The target is the UPF0301 protein azo3459 from Azoarcus sp.: MDTGSANLTHHFLIAMPNMADPHFARTLTYIAEHSDQGALGLIINRPLDMTLETLFERVELPLEADGFAGQPVYFGGPVQTDRGFVLHRPAGDWHSTLRVNDDIALTSSRDILQSIGSSGEPQEVLISLGYAGWTAGQLEDELAQNAWLTVPADLGIIFDLPPEERLVAAMQKLGVDFAKLSEVAGHA

The starting binder is a nanobody: QVQLQESGGGLVQAGGSLRLSCAASGYPFFLYRMGWYRQAPGKEREFVAAIFFLSSTYYADSVKGRFTISRDNAKNTVYLQMNSLKPEDTAVYYCAAEDYGFFKSTTYWGQGTQVTVSS

The two are predicted to dock like this:
Amino acid sequence: MDTGSANLTHHFLIAMPNMADPHFARTLTYIAEHSDQGALGLIINRPLDMTLETLFERVELPLEADGFAGQPVYFGGPVQTDRGFVLHRPAGDWHSTLRVNDDIALTSSRDILQSIGSSGEPQEVLISLGYAGWTAGQLEDELAQNAWLTVPADLGIIFDLPPEERLVAAMQKLGVDFAKLSEVAGHA
Amino acid sequence: QVQLQESGGGLVQAGGSLRLSCAASGYPFFLYRMGWYRQAPGKEREFVAAIFFLSSTYYADSVKGRFTISRDNAKNTVYLQMNSLKPEDTAVYYCAAEDYGFFKSTTYWGQGTQVTVSS
């Protein structure tokens, strides 16, 4: 009675050393939605040279709230890099909001930027351009080929750590040393 | 350019069912908010249902439990399954593709399909 289907919504994907796609080498990806139609994720450890100040200038919105201006915009993945996404806490509801659970949501509509810029809400954000996409069955096939490790997401890793610490922190939750994974793969 | 084509409307008795389809062509919208709206004569267009991202759905209170929105991303098609139809559901039903991105905000509309529910 094994149901082998895992729902990876609200999980991290850790790219394994055998990852062939250079967009995902050494990445930590947050899965915002996983279903029989595919999956949608954001890379959370690849900052761009763009800051929120520059993004707000380009979208022609004021950034009056304190504490955001120096934050980077992230490379969320290779798909539609001209589209922006906000991963945020608290969840809230904006025009195009996917509520992942009671604590975290993904919003792709401009109205959230207006709120961030004026009132500073939602309080905790990770803003990206582009996303990672999987067609139906694709993520499951990649898991079967050992392309990814998975771990339940940790909001502290997303919102409280600098990007360069996030991958190691996710691996530590599994009790896994990335260098040791490379040695084990070669040993087998 | 996005083009939306509705089909599946018609005449049905109260308590019956219909399935509407909306075929999208042009730039793929499967990750955007796709919606159904309706307009009865002399009334403003009102929201019915939306599907967002892969599987997140939203419904107007008047249709919850009776209508189901779904999508088939391989066919670029959105569906509205309408069960337990009432005369009050009589309207022209419109498919919408709502692109409310950071840099622009645009809604694309289909031409509509008539649904008539007889007593």
């Amino acid at each position: 009675m094994d149901t082998g289907s895992a729902n990876l919504t609200h999980h991290f994907l850790i790219a394994m050393p055998n990852m062939a796609d250079p967009h995902f080498a050494r990445t930590l990806t947050y899965i915002a939605e996983h279903s029989d139609q595919g999956a949608l994720g954001l890379i959370i450890n690849r900052p761009l040279d763009m800051t929120l100040e520059t993004l707000f200038e380009r979208v022609e919105l004021p950034l009056e709230a304190d504490g955001f201006a120096g934050q980077p915009v992230y490379f969320g993945g290779p798909v539609q890099t001209d589209r922006g996404f906000v991963l945020h806490r608290p969840a809230g509801d904006w025009h195009s909001t996917l509520r992942v659970n009671d604590d975290i949501a993904l919003t792709s509509s401009r109205d959230i930027l207006q709120s961030i810029g004026s009132s500073g809400e939602p309080q905790e954000v990770l803003i990206s351009l582009g996303y990672a996409g999987w067609t139906a069955g694709q993520l499951e096939d990649e898991l079967a080929q050992n392309a990814w490790l998975t771990v339940p997401a940790d909001l502290g890793i997303i919102f409280d750590l600098p990007p360069e610490e996030r991958l190691v922190a996710a691996m530590q939750k599994l009790g896994v040393d990335f260098a040791k994974l490379s040695e084990v793969a070669g040993h087998a | 350019q996005v083009q939306l084509q509705e089909s599946g409307g018609g005449l049905v008795q109260a308590g019956g069912s219909l399935r509407l389809s909306c075929a999208a062509s042009g730039y793929p919208f499967f990750l955007y908010r796709m919606g159904w709206y309706r307009q009865a004569p002399g009334k403003e267009r009102e929201f019915v249902a939306a599907i967002f991202f892969l599987s997140s759905t939203y419904y107007a209170d008047s249709v919850k439990g009776r209508f189901t929105i779904s999508r088939d991303n391989a066919k670029n098609t959105v569906y509205l399954q309408m069960n337990s139809l009432k005369p009050e559901d009589t309207a022209v039903y419109y498919c919408a593709a709502e692109d409310y991105g950071f840099f622009k905000s645009t809604t694309y509309w289909g031409q509509g399909t008539q649904v008539t529910v007889s007593s």

The site is a patch of target strands, including hydrophobic Leu40, Phe85, Val86 and Leu98, bordered by helices and loops. Polar target residues such as Glu33, Arg83, His95 and Arg110 also belong to it, and all three nanobody CDR loops make contact. Numbering runs sequentially along each chain, without an antibody scheme. All structures and binding effects here are computed rather than measured.

## Design 1: Y100H, F102A, F103Y

With Y100H, F102A and F103Y, all in CDR3, the nanobody is predicted to end up binding far worse. Originally, binder Phe102 nestles among target Leu55, Phe85, Val86, Leu113 and Ile127, while Tyr100 leans on target His95 and Phe103 on target Val59. The variant cannot be placed reliably. Losing the ring at 102 is my main suspect, though the edits cannot be separated. The starting sequence remains the working design.

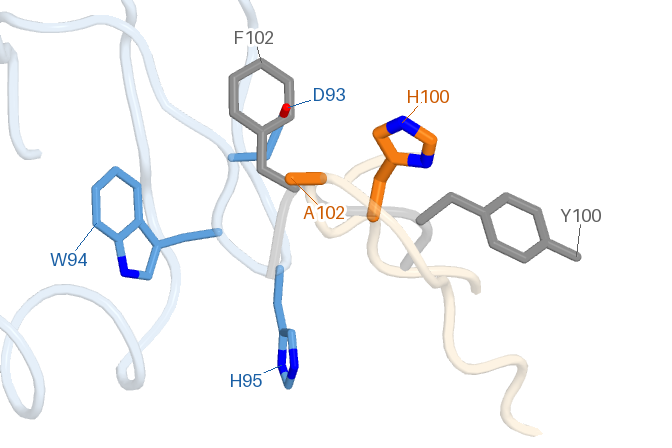
F102A and Y100H near target Asp93, Trp94 and His95, with the old binder overlaid on the new pose, old side chains gray, new ones orange and target residues blue. Here and below, any dashes link polar atoms that lie close in one sampled model; a bond that most other predictions lack is treated as absent in the text.

## Design 2: F53Y, G101L, F103D

Under F53Y, G101L and F103D, predicted binding is worse. In CDR2, Tyr53 adds hydrogen bonds to target Ser96 and Ser108 but leaves target Phe85. In CDR3, Leu101 reaches target Arg83, Asp103 only grazes target Val59, and Tyr100 loses its backbone bond to target Arg110. The new polar contacts may not repay the lost packing.

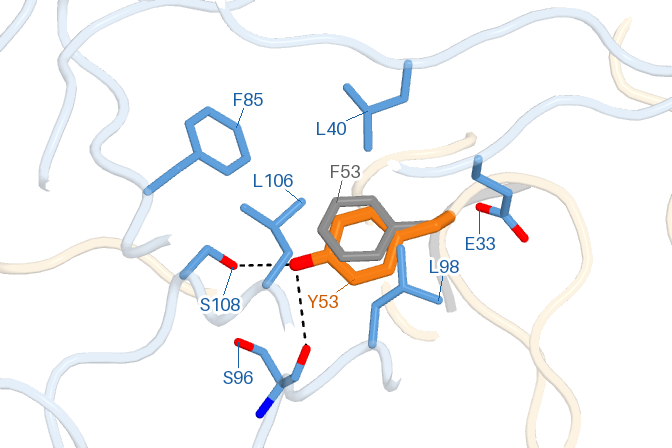
F53Y among target Leu40, Phe85, Ser96, Leu98 and Ser108.

## Design 3: R33M, L54T, F103M

Versus the working design, the R33M, L54T, F103M variant is predicted to be much the weaker binder. In CDR1, Arg33 bonded to the backbone of target His95, whereas methionine finds no lasting partner. The pose shifts, taking binder residue 54 from target Glu33 over to Asp93 and Thr97. Met103 still meets target Val59, so the other edits seem likelier culprits.

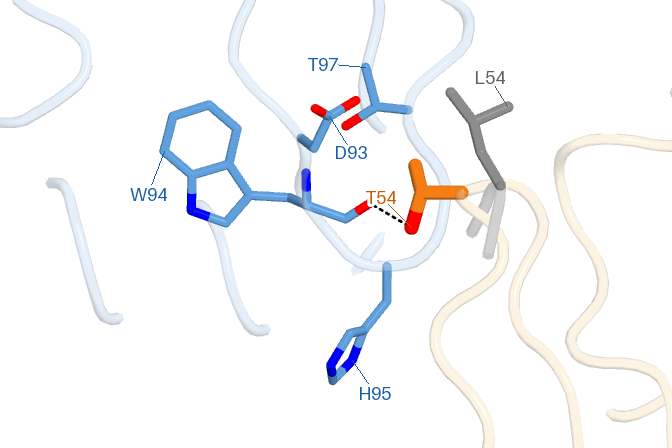
L54T beside target Asp93, Trp94 and Thr97, with the old binder overlaid on the new pose.

## Design 4: L54Y, E98L

As for L54Y and E98L, the nanobody is expected to bind about as well as before. Binder Tyr54 leaves target Glu33, and CDR3 residue 98 loses its hydrogen bond to target His95. The nanobody repositions, with its Tyr27 now bonding to target Glu33, which may compensate. Neither edit is kept.

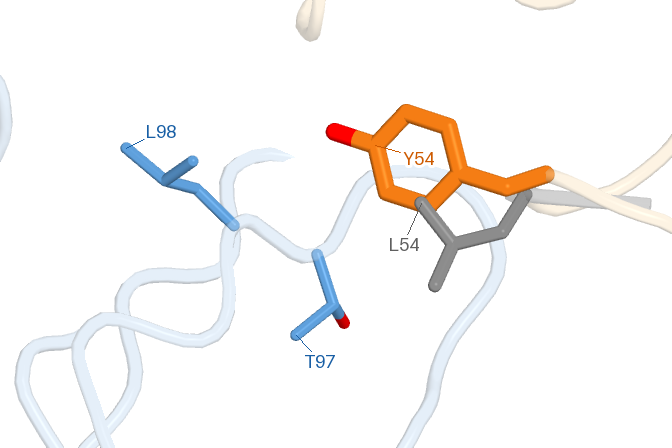
L54Y near target Thr97 and Leu98, with the old binder overlaid on the new pose.

## Design 5: Y32N, F53L, D99Q

Under Y32N, F53L and D99Q, one in each CDR, modelled binding is probably worse. Around target Arg83, binder residue 32 trades packing for a hydrogen bond, and neutral Gln99 gives up a salt bridge. Binder Leu53 retains target Leu40 and Leu98 but falls short of Phe85 and Leu106. Either loss could contribute.

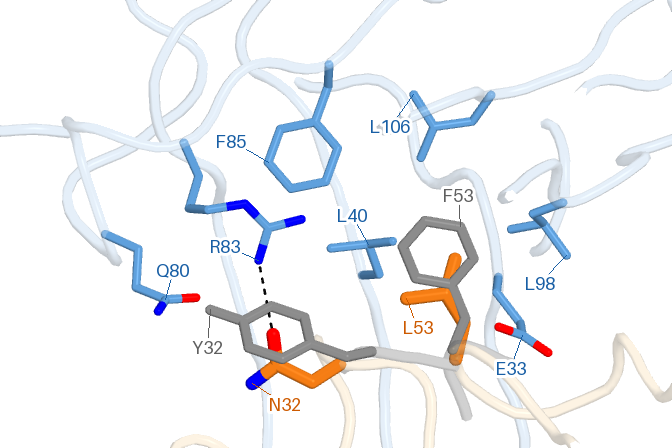
F53L and Y32N with target Leu40, Arg83, Phe85 and Leu98.

## Design 6: S55N, D99Q, F102W

Against the working design, the S55N, D99Q, F102W variant is computed to be far weaker. Binder Ser55 had bonded to target Glu33, Asp99 had paired with target Arg83, and Phe102 had occupied the hydrophobic pocket. Now no dependable binding mode emerges. Tryptophan may be too bulky there, but all three interactions are disturbed together.

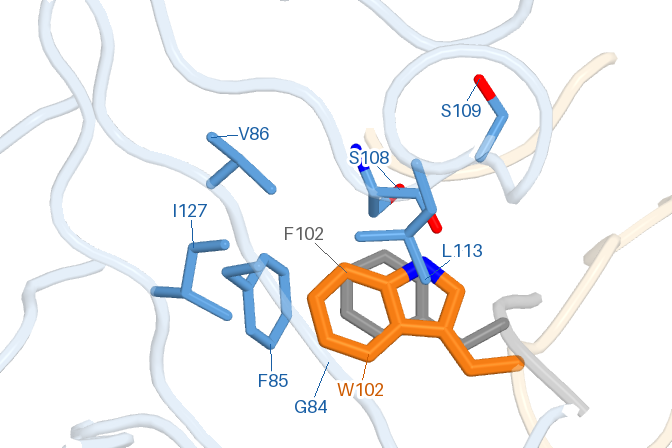
F102W among target Phe85, Val86, Leu113 and Ile127.

## Design 7: Y32A, Y100E

With Y32A and Y100E, the nanobody ends up with better predicted binding. Binder Glu100 stays against target His95 and hydrogen-bonds to it and Ser96, replacing tyrosine's backbone bond to target Arg110. Binder Ala32 no longer reaches target Arg83, and Asp99's salt bridge to that arginine also goes. The new bonds plausibly outweigh these losses, though neither edit is tested alone. Both enter the working design.

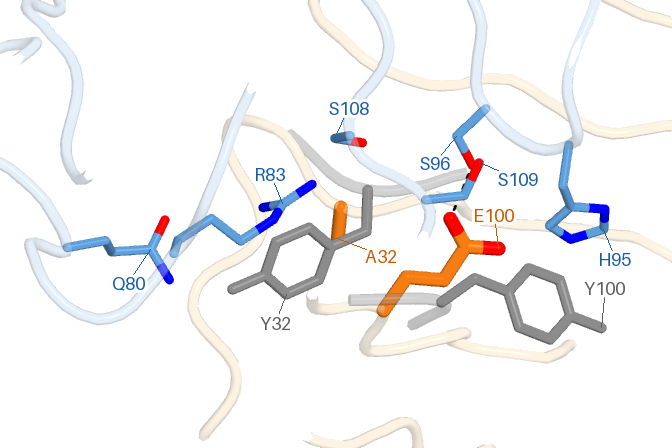
Y100E and Y32A with target Arg83, His95 and Ser96.

## Design 8: F30Y, G101S

Under F30Y and G101S, predicted binding is essentially unaffected. The CDR1 ring at 30 keeps target Tyr131 but loses Trp134, while binder Ser101 settles against target Arg83. Binder Asp99 regains its salt bridge as Glu100 loses its bond to target His95. It looks like an even trade, and the edits are set aside.

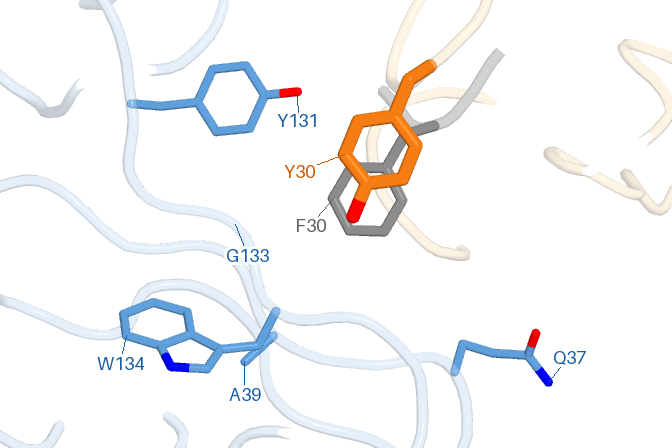
F30Y near target Tyr131, Gly133 and Trp134.

## Design 9: R33L, F52M, F102L

Versus the working design, the R33L, F52M, F102L variant is predicted to be the weaker binder. Binder Leu33 cannot make arginine's hydrogen bonds to target His95. Leu102 keeps the backbone bond to target Arg110 but exchanges the pocket for target Asp82 and Leu129. In CDR2, Met52 covers target Ser96 and Thr97 as phenylalanine did, so suspicion falls on the two leucines.

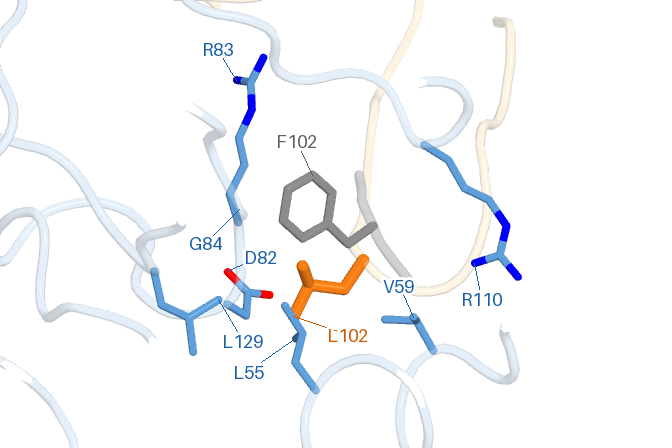
F102L with target Leu55, Asp82, Arg110 and Leu129.

## Design 10: F30Y, F53L, S55T

As for F30Y, F53L and S55T, the nanobody is expected to bind better. Binder Tyr30 adds a hydrogen bond to target Tyr131, and Thr55 preserves serine's bonds to target Glu33. The smaller Leu53 retains only target Leu98, while its neighbour Phe52 gains target Leu98 and Ser108. F30Y and F53L have each appeared without a gain, so the benefit may depend on threonine or on the combination. All three are carried forward.

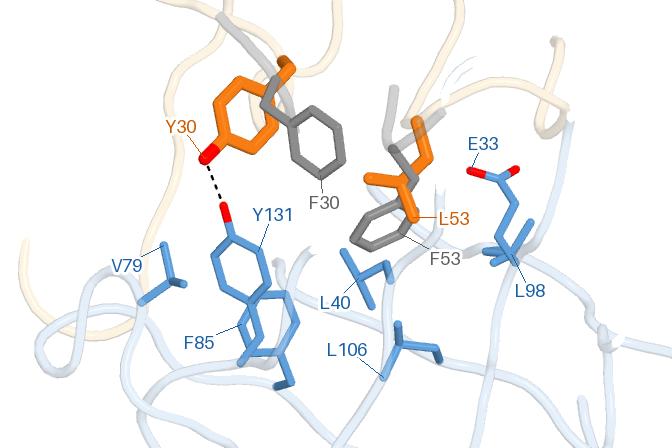
F53L and F30Y with target Leu40, Phe85, Leu98 and Tyr131.

## Design 11: R33L, F102L, F103M

Under R33L, F102L and F103M, computed binding is worse. Binder Leu33 touches target His95 without arginine's hydrogen bonds. In CDR3, Leu102 loses target Phe85, Val86 and Leu113, and Met103 keeps target Val59 but loses Leu55 and Leu129. Broad aromatic rings may cover this hydrophobic surface better than their replacements.

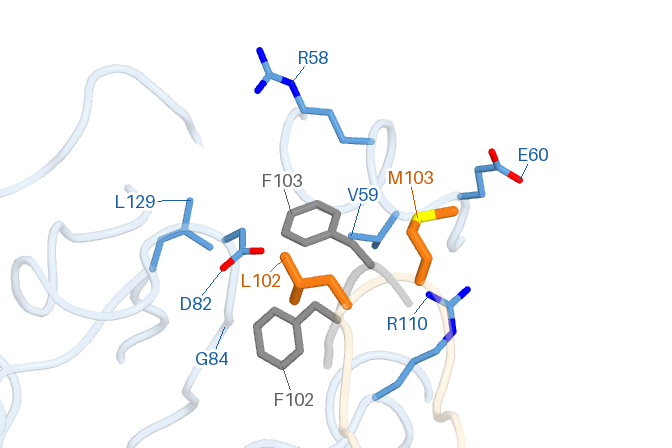
F102L and F103M near target Val59, Glu60, Gly84 and Arg110.

## Design 12: L31G, T55S, E100Y

Compared with the working design, the L31G, T55S, E100Y variant is predicted to be about equally good. CDR1 loses leucine's packing against target Arg83, Phe85 and Tyr131, but the glycine backbone bonds to target Arg83 and Ser108. Binder Ser55 still holds target Glu33, and Tyr100 restores the backbone bond to target Arg110. Gains and losses appear to cancel, and the working design stands.

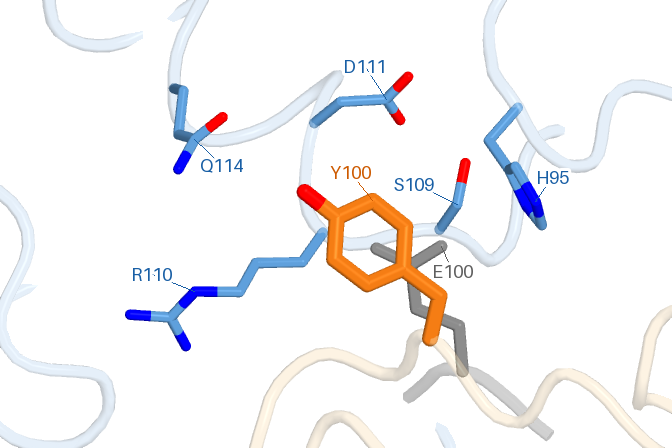
E100Y beside target His95, Ser109, Arg110 and Asp111.

## Design 13: L54S, T55S

With L54S and T55S, predicted binding ends up about where it was. Binder residue 54 exchanges packing against target Glu33 and Gln37 for a side-chain hydrogen bond to that glutamate, keeping its backbone bond. Binder Ser55 retains only its side-chain bond. Hydroxyls suit a carboxylate, which may explain the tolerance, but the edits are not adopted.

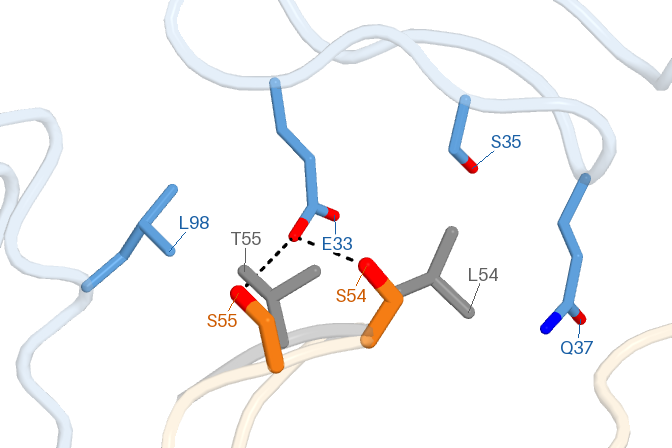
L54S and T55S with target Glu33, Ser35 and Gln37.

## Design 14: R33K, T55V, F102L

Under R33K, T55V and F102L, modelled binding is worse. Binder Lys33 bonds to the backbone of target His95 but no longer to its side chain, and Val55 lacks threonine's hydroxyl for target Glu33. Binder Leu102 occupies only part of the pocket and loses its bond to target Arg110. Binder Glu100 also sits near target Asp111, a possible repulsion. These modest losses may add up.

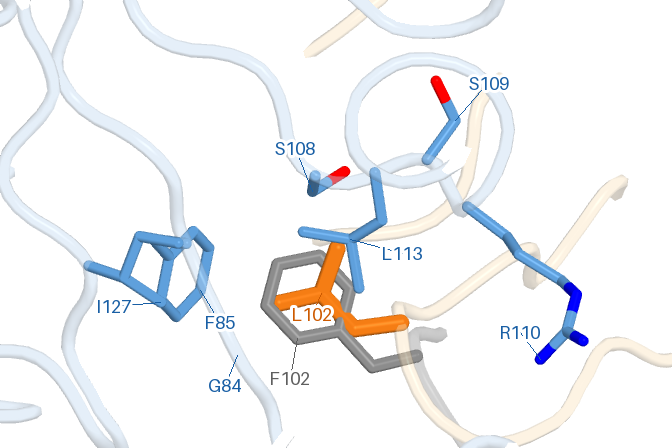
F102L among target Gly84, Phe85, Arg110 and Leu113.

## Design 15: R33S, T55H, Y58N

Versus the working design, the R33S, T55H, Y58N variant is expected to be far weaker. The short Ser33 loses arginine's hold on target His95. In CDR2, His55 keeps a side-chain bond to target Glu33 but loses the backbone one, and residue 58 switches from the backbone of target Thr97 to that of His95. The whole pose moves, perhaps because these polar contacts help set its register.

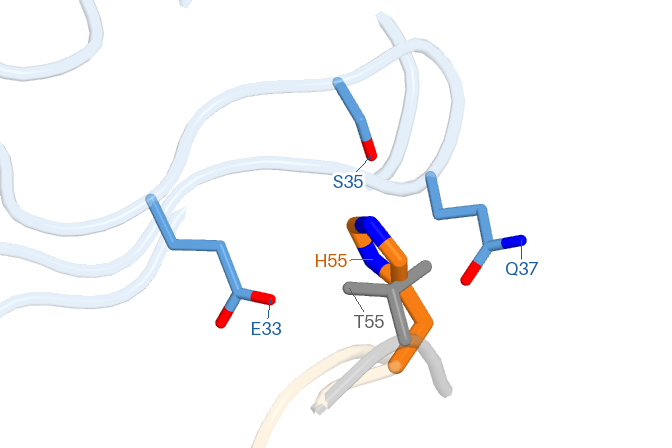
T55H by target Glu33, Ser35 and Gln37, with the old binder overlaid on the new pose.

## Design 16: L31Q, L54Y, S56Q

As for L31Q, L54Y and S56Q, the nanobody is predicted to bind about as well as before. Binder Gln31 swaps some packing for hydrogen bonds to target Gln80 and Tyr131. In CDR2, Tyr54 keeps its backbone bond to target Glu33 and spreads onto Gly38 and Ala39, while residue 56 moves its bond from target Thr97 to Arg99. These positions seem accommodating, but nothing is carried forward.

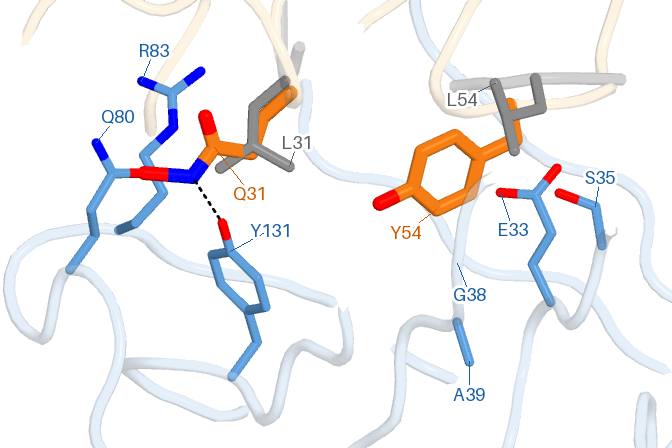
L54Y and L31Q with target Glu33, Gly38, Ala39, Gln80 and Tyr131.

## Design 17: P28N, Y58K, E100K

Under P28N, Y58K and E100K, predicted binding is better. Binder Lys58 replaces a hydrogen bond to the backbone of target Thr97 with a salt bridge to target Asp93. Lys100 lies along target His95, and its backbone bonds to target Arg110 instead of Arg83. CDR1 residue 28 has no lasting contact before or after. Better charge pairing is plausible, though no edit is isolated. All three join the working design.

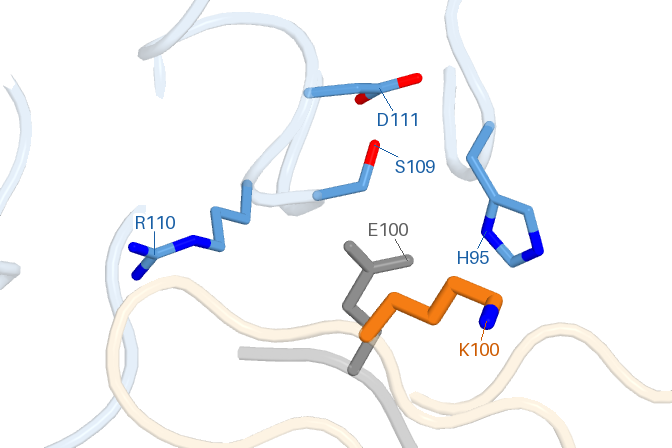
E100K beside target His95, Ser109, Arg110 and Asp111.

## Design 18: L54M, E98H, F102A

Against the working design, the L54M, E98H, F102A variant is computed to be the weaker binder. Binder Met54 and His98 reproduce their predecessors' contacts. Ala102 keeps its backbone bond to target Arg110 but loses all its pocket packing, and neighbouring Phe103 slips off target Leu55, Asp82 and Leu129. The missing ring is the likeliest cause.

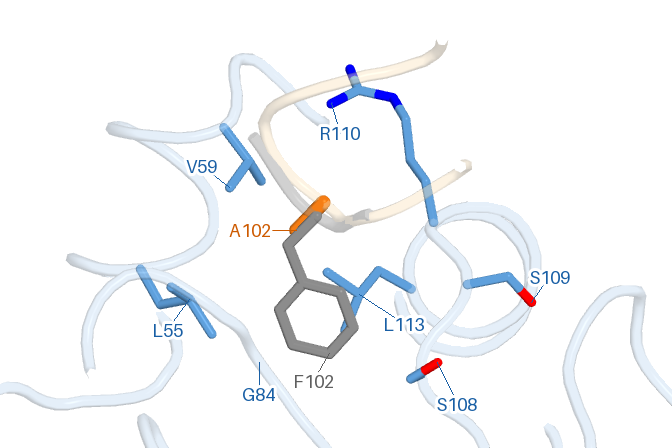
F102A with target Leu55, Gly84, Arg110 and Leu113.

## What the target wants

The best overall is design 17, predicted to bind far better than the start, with a confidently modelled interface. It carries P28N, F30Y, Y32A, F53L, S55T, Y58K and Y100K: QVQLQESGGGLVQAGGSLRLSCAASGYNFYLARMGWYRQAPGKEREFVAAIFLLTSTKYADSVKGRFTISRDNAKNTVYLQMNSLKPEDTAVYYCAAEDKGFFKSTTYWGQGTQVTVSS

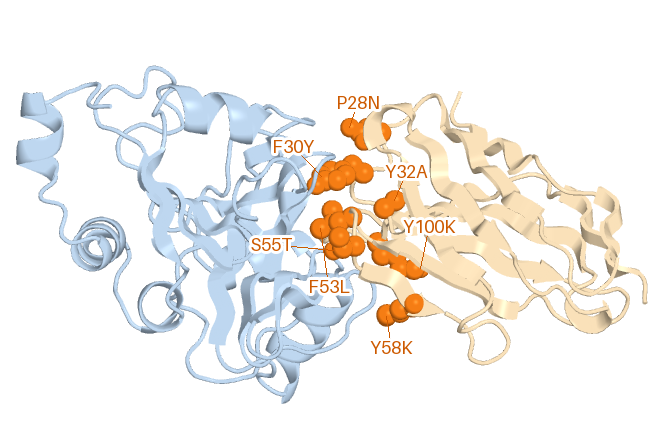
The whole final complex, with the target pale blue, the binder pale orange and side chains that differ from the start as orange spheres.

Above all, the predictions favor phenylalanine at binder 102, in the pocket lined by target Leu55, Phe85, Val86 and Leu113, with binder Phe103 covering the adjacent hydrophobic surface. They also favor binder Arg33 against target His95. Every design replacing any of these fares worse, although always alongside other edits.

In CDR2, the predictions favor backbone bonds from 54 and 55 to target Glu33, a small hydroxyl side chain at 55, and lysine at 58 facing target Asp93. Binder Tyr30, Phe52 and Leu53 supply further packing. Binder positions 31, 54 and 100 are more permissive, with tyrosine, glutamate and lysine all serving at 100 in the appropriate context.

The changes to avoid, on these predictions, are shrinking or enlarging Phe102, replacing Phe103 or Arg33, and removing the hydroxyl at binder 55.